User: The target is the plasmid stabilization system protein ParE from Verrucomicrobiae. Its site consists largely of a loop, with neighbouring strands and helices. The binder is a nanobody.

Target sequence: MPAKIYPAARERILEVWDYTEKKWGEQQADAYVRELVSEIETVSAQRHRWRPVLDEALKGVYFFRHRHHYVFFRELTKRRLGVISVLHEKMDLPARLREDAGRE

Starting nanobody: QVQLQESGGGLVQPGGSLRLSCAASGFIVYNYKMSWVRQAPGEGREWVSTIEAGTDNTYYADSVKGRFTIARDNVKNTLYLLMDSLKSDDTAVYYCARVSKNGIEADYWGQGTQVTVSS

Structure prediction before any mutation:
């Protein structure tokens, strides 16, 4: 099943698109977001790539990296992920992730 | 050079106990948030327990709460995981991890120690 993209994660993906578009143009932004979404679907089947978030307030949250971004998700079913946030590596990851996880 | 070396794993019957050790070198354990993480065959890595930097505040996954105790010995610069009332579901490779400054992931891992709980 396709991954569920929660509202906060949808907003984060739009932010990634906007930033990339301003820096490198529309074609690059479309390509990057397409790659990101495709990677989310690939990783849902690759449990060896799932890394646990090591924050006690975020139990059951996993991540994988795609270039300079962290994609944070929960397992909804054996074959479906719920993506809760996408954050750039230089952001305050715990604070922003806790905000986004509160909007599930 | 930061190094973490786990030991103390083994084969134990259900209801048994084990004490895992993680000898650290290249840094002072007390100054870092430290975690135990485990991985069963075919599964992702599961967070087990954390001890905060500079305090004795500890946290546990629901699956181990009340059965496992994380601790450190600042003289020996060693992290421990005391495991009681072991169940077959506790079978995994157990890793010691130093949590990175980003607060989300480990920046250093040990090689792991195998714990097998079988009847």
């Amino acid at each position: 099943m396709p991954a569920k993209i929660y509202p906060a994660a949808r907003e984060r993906i739009l932010e990634v698109w906007d930033y990339t578009e301003k820096k490198w143009g529309e074609q690059q932004a479309d390509a990057y977001v397409r790659e990101l979404v495709s990677e989310i679907e690939t990783v849902s089947a690759q449990r060896h790539r799932w890394r646990p978030v090591l924050d006690e307030a975020l139990k059951g949250v996993y991540f994988f990296r795609h270039r300079h971004h962290y994609v944070f998700f929960r397992e909804l079913t054996k074959r479906r992920l719920g993506v809760i946030s996408v954050l750039h590596e230089k952001m305050d990851l715990p604070a922003r992730l806790r905000e986004d996880a509160g909007r599930e | 050079q930061v190094q973490l070396q786990e030991s103390g794993g083994g084969l134990v019957q259900p209801g048994g106990s084990l004490r895992l050790s993680c000898a650290a070198s290249g840094f002072i354990v007390y100054n870092y948030k430290m975690s135990w993480v485990r991985q069963a065959p075919g599964e992702g890595r599961e967070w087990v327990s954390t001890i905060e930097a500079g305090t004795d505040n500890t946290y546990y996954a629901d699956s181990v709460k009340g059965r496992f105790t994380i601790a450190r010995d600042n003289v020996k610069n060693t992290l421990y995981l005391l495991m009681d009332s072991l169940k077959s579901d506790d079978t995994a490779v157990y890793y010691c991890a130093r949590v990175s400054k980003n607060g989300i992931e480990a920046d250093y891992w040990g090689q792991g120690t195998q714990v097998t709980v079988s009847s």

How do they meet?

Reply: The target loop presents Pro52, Val53, Leu54, Glu56 and Lys59 to the binder's CDRs and framework. CDR3 also reaches a hydrophobic patch formed by target Phe63, Tyr70, Phe72, Leu93 and Pro94. All structures and binding effects here are computed, not measured. Each candidate is compared with the reference, meaning the best design so far.

User: What does Tyr59Arg do in CDR2?

Reply: It is predicted to weaken binding, so the start remains the reference. Arginine lies against target Glu56 as tyrosine does, but binder Lys33 loses its salt bridge to that glutamate, and binder Trp47 loses touch with target Lys59. Those indirect losses may explain the cost.

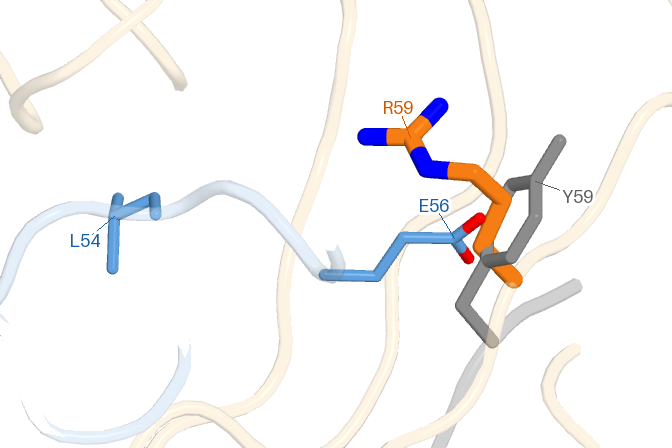
Tyr59Arg, with the old side chain gray, the new one orange, and target Leu54 and Glu56 blue. Throughout, dashed lines are the polar contacts of just the one model drawn; some don't hold up in repeat predictions, and the text doesn't count them.

User: And Glu52His, also in CDR2?

Reply: Predicted affinity increases, and this becomes the reference. The old glutamate puts a negative charge beside target Glu56, whereas histidine hydrogen-bonds to it. Trading repulsion for a polar contact plausibly accounts for the gain.

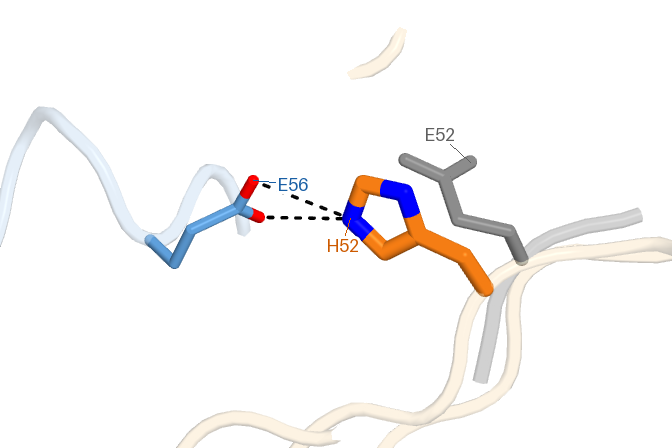
Glu52His with target Glu56.

User: What about His52Arg with Thr55Gly?

Reply: The pair is predicted to be neutral and is not kept. Binder Arg52 replaces the hydrogen bond to target Glu56 with a salt bridge, but also approaches target Arg98, so attraction and repulsion may cancel. Binder position 55 makes no lasting contact with either side chain.

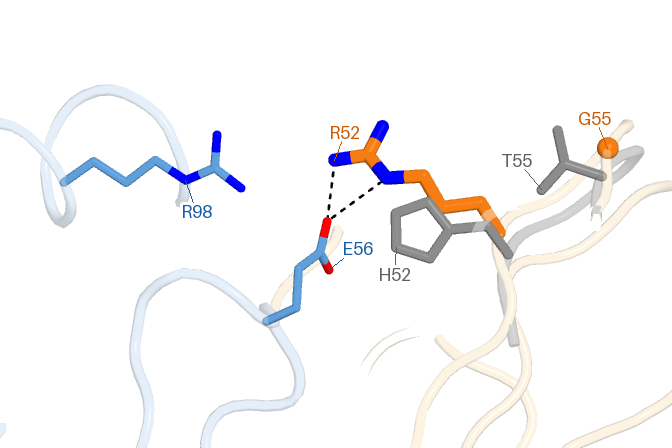
His52Arg and Thr55Gly with target Glu56 and Arg98.

User: How does Lys33Tyr in CDR1 fare?

Reply: It is predicted to be strongly deleterious. Lysine hydrogen-bonds to the backbone of target Leu54 and pairs with target Glu56, while tyrosine only rests against Leu54. The binder shifts, and its Glu43 loses a salt bridge to target Arg47. The ring apparently cannot replace lysine's charged tip, so lysine stays.

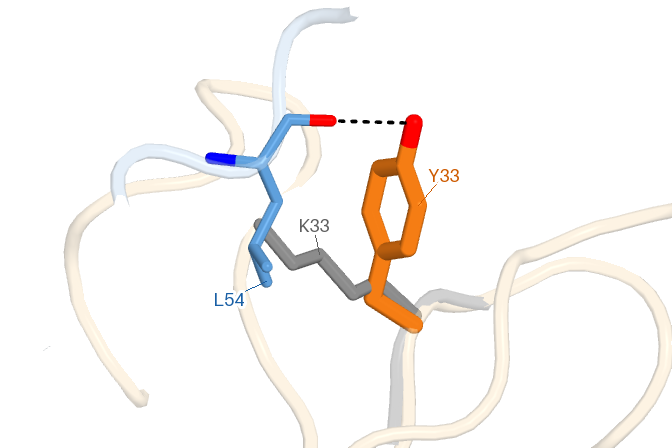
Lys33Tyr with target Leu54, the old binder laid onto the new pose.

User: What happens with His52Lys plus Ile104Val?

Reply: Together they are expected to hurt, and both are dropped. Binder Lys52 forms a salt bridge with target Glu56. In CDR3, valine keeps the backbone hydrogen bond to target Leu54 and contacts with Val53, Leu93 and Pro94, but no longer reaches Phe72. Reduced hydrophobic coverage may matter, though neither edit is isolated.

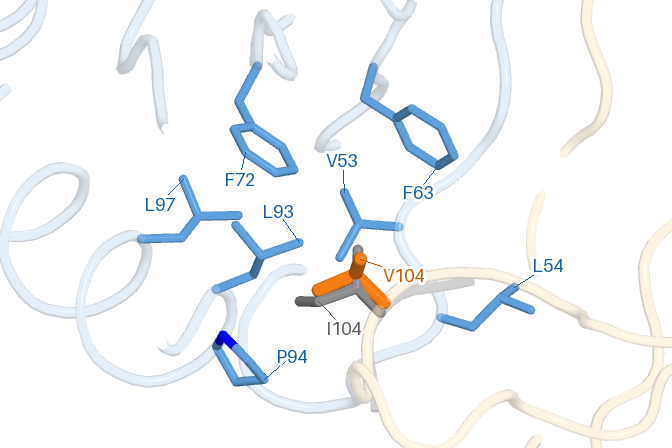
Ile104Val with target Val53, Leu54, Phe72, Leu93 and Pro94.

User: And Tyr59Asn with Ile104Pro?

Reply: Predicted affinity decreases sharply, leaving the reference unchanged. No reliable binding arrangement emerges, so the new contacts are unknown. Proline lacks an amide hydrogen and could disrupt the backbone pairing with target Leu54, while asparagine offers target Glu56 less surface than tyrosine. Either could contribute.

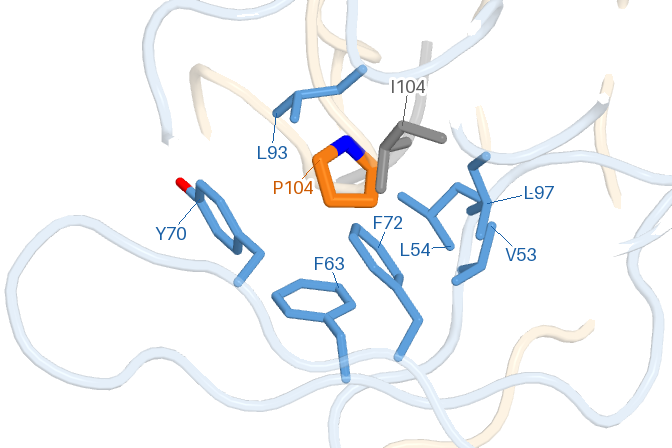
Ile104Pro with target residues including Val53, Leu54, Phe72 and Leu93.

User: What about Ser35Thr with Tyr59Trp?

Reply: Predicted affinity is about the same, so neither is carried forward. In CDR1, threonine settles against target Leu54, which serine only grazes. Tryptophan takes over tyrosine's contact with target Glu56. Both edits broadly preserve side-chain character, which may explain the tolerance.

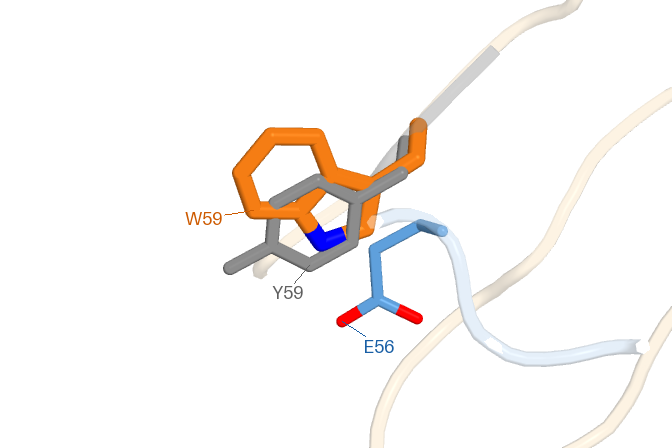
Tyr59Trp with target Glu56.

User: What does Ala106Leu do in CDR3?

Reply: It is expected to hurt badly, and alanine stays. Alanine just brushes target Leu54, and with leucine the binder cannot be placed reliably. There may be too little room for a larger side chain.

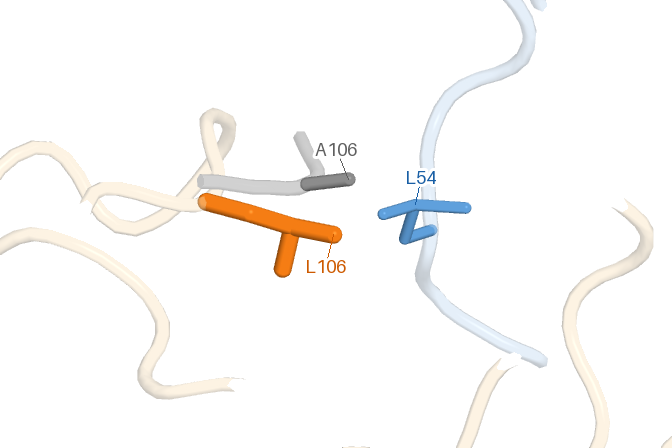
Ala106Leu with target Leu54.

User: And Val99Met, in the same loop?

Reply: This is predicted to weaken binding greatly and is set aside. Methionine, like valine, touches target Leu54, but binder Lys33 loses its hydrogen bond to that residue's backbone, and binder Val37 parts from target Pro52. The longer side chain may push the target loop out of position.

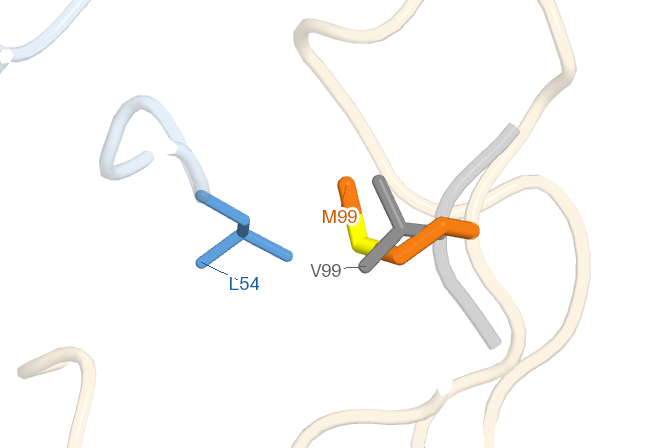
Val99Met with target Leu54.

User: How about Ala53Arg in CDR2?

Reply: It is predicted to be deleterious, so the reference holds. Neither residue makes a persistent contact with the target, and the contacts do not explain the result.

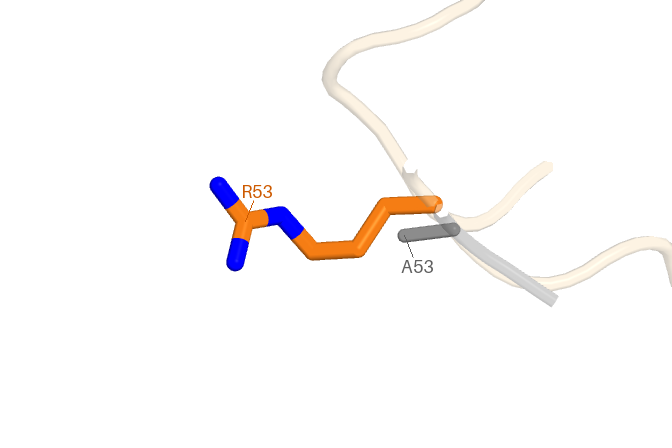
Ala53Arg, with no target residue near enough to be drawn.

User: What does Ala106Val do?

Reply: Predicted affinity decreases steeply, and alanine again stays. Valine makes fuller contact with target Leu54, but the binder's framework loses contacts with target Arg47, Pro52 and Lys59. Together with the leucine candidate, this suggests that bulk here disturbs how the whole binder sits.

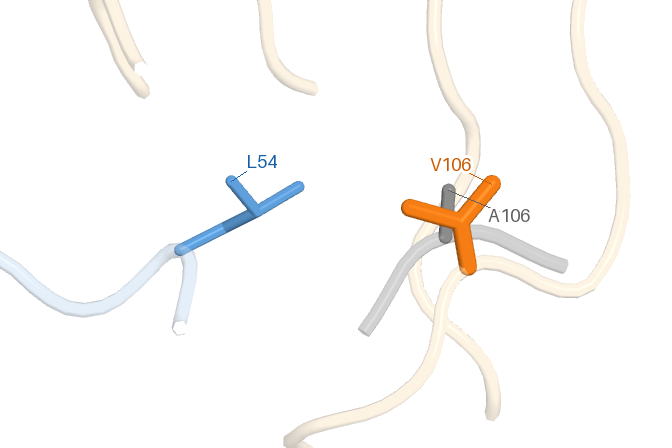
Ala106Val with target Leu54.

User: And Tyr59Lys?

Reply: It is predicted to be neutral, and tyrosine is retained. Lysine likewise lies along target Glu56, without forming a salt bridge. Since arginine is unfavourable in the starting design, positive charge here seems to offer no advantage, despite the nearby acid.

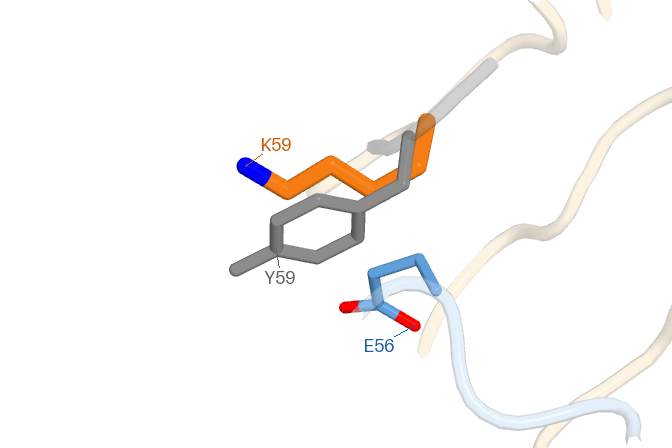
Tyr59Lys with target Glu56.

User: What about Asn31Asp with Ile104Leu?

Reply: The pair is predicted to strengthen binding and joins His52 in the reference. Leucine preserves isoleucine's contacts, including the backbone hydrogen bond, and also reaches target Leu97. Binder Asn102 now touches target Pro94, while position 31 in CDR1 has no stable contact before or after. A better hydrophobic fit is plausible, but neither edit can be credited alone.

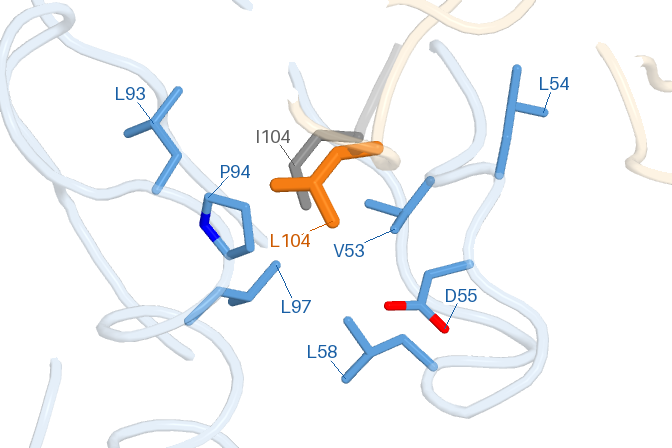
Ile104Leu with target Val53, Leu54, Leu93, Pro94 and Leu97.

User: How does Glu105Met in CDR3 fare?

Reply: It is predicted to be beneficial and is carried forward. Glutamate touches target Phe63 and Tyr70, hydrogen-bonding to the latter. Methionine gives up that bond but keeps both contacts, adds target Leu93 and takes over Phe72 from binder Leu104. A flexible nonpolar chain probably suits this patch better than a charge. Binder Arg45 also gains a backbone hydrogen bond with target Trp50.

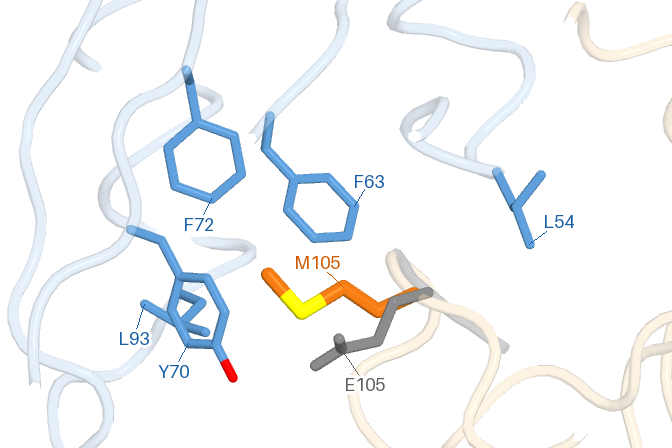
Glu105Met with target Phe63, Tyr70, Phe72 and Leu93.

User: And His52Ile?

Reply: The edit is predicted to be neutral, so histidine stays. Isoleucine loses the hydrogen bond and scarcely reaches target Glu56. This suggests that the earlier gain here owes more to removing the negative charge than to adding the bond.

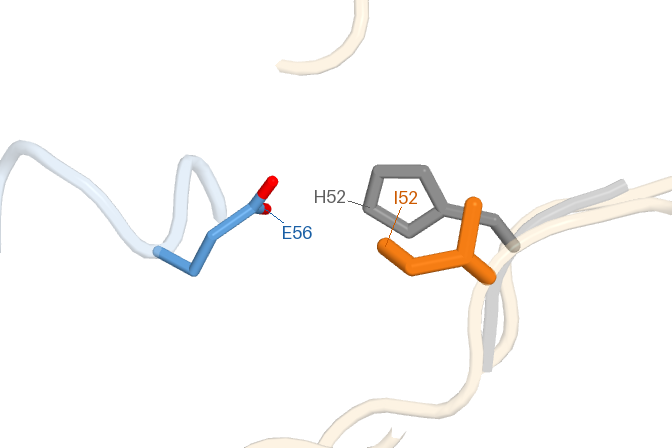
His52Ile with target Glu56.

User: What does Ser35Glu do?

Reply: It is predicted to be highly deleterious and is rejected. In this reference serine rests against target Leu54, and glutamate yields no dependable pose. Burying a larger, charged group beside leucine is a likely problem.

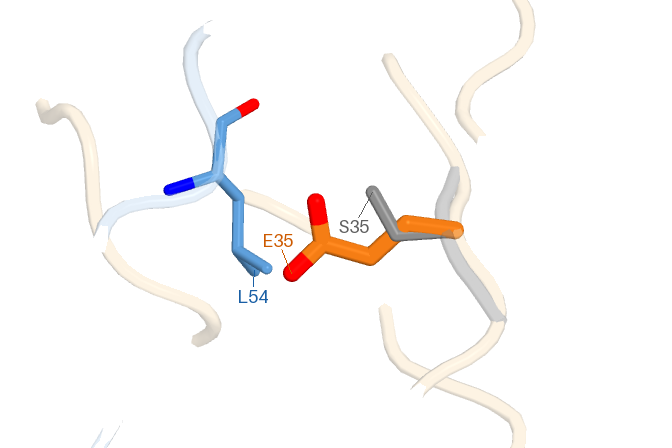
Ser35Glu with target Leu54, the variant laid onto the earlier design's pose.

User: What about Lys33Tyr on this reference?

Reply: It is expected to hurt here too, so lysine remains. The hydrogen bond to the backbone of target Leu54 disappears, and tyrosine finds no consistent contact. Lysine has no salt bridge to lose in this reference, which points to the hydrogen bond as valuable in itself.

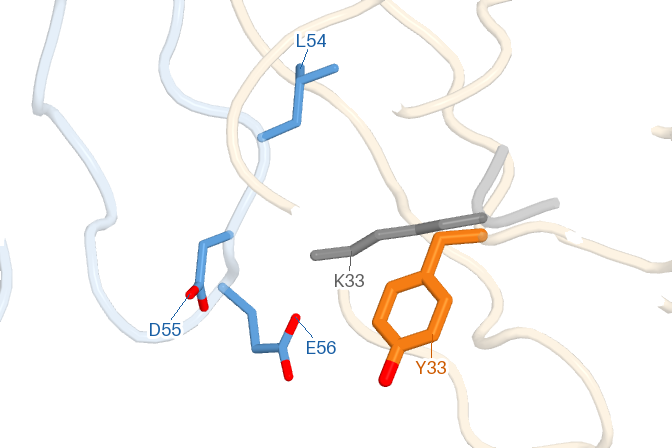
Lys33Tyr with target Leu54, Asp55 and Glu56.

User: Which design is best overall, and what does this target want?

Reply: The best carries Asn31Asp, Glu52His, Ile104Leu and Glu105Met. Its predicted binding is far stronger than the start's, and its interface is modelled with confidence.

Final nanobody: QVQLQESGGGLVQPGGSLRLSCAASGFIVYDYKMSWVRQAPGEGREWVSTIHAGTDNTYYADSVKGRFTIARDNVKNTLYLLMDSLKSDDTAVYYCARVSKNGLMADYWGQGTQVTVSS

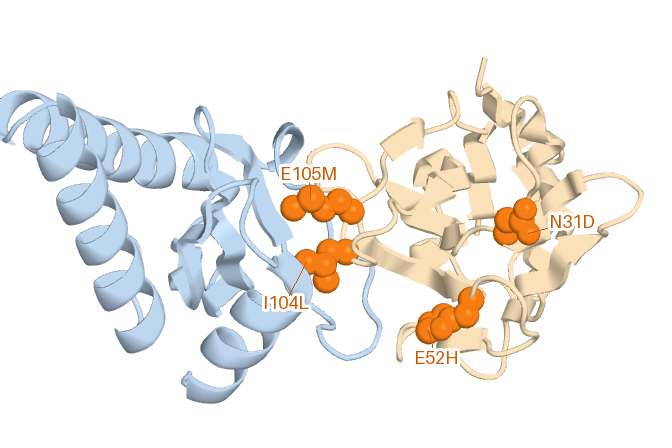
The final complex, with the target pale blue, the binder pale orange and side chains that differ from the start as orange spheres.

The predictions favor a close fit around target Leu54, whose backbone hydrogen-bonds to binder Lys33 and to the backbone of binder Leu104. Around it they favor compact binder residues: serine or threonine at 35, valine at 99 and alanine at 106. The neighbouring hydrophobic patch suits binder Leu104 and Met105. Near target Glu56, binder position 52 accepts histidine or isoleucine, and 59 accepts tyrosine, tryptophan or lysine. The framework adds packing through Val37, Arg45 and Trp47, and salt bridges from Glu43 and Asp62 to target Arg47 and Lys59, though no edit tests these.

In the binder, the predictions argue against glutamate at 35, 52 or 105, extra bulk at 99 or 106, tyrosine at 33, and arginine at 53 or 59. Valine and proline at 104 are also suspect, although each appears only alongside another edit.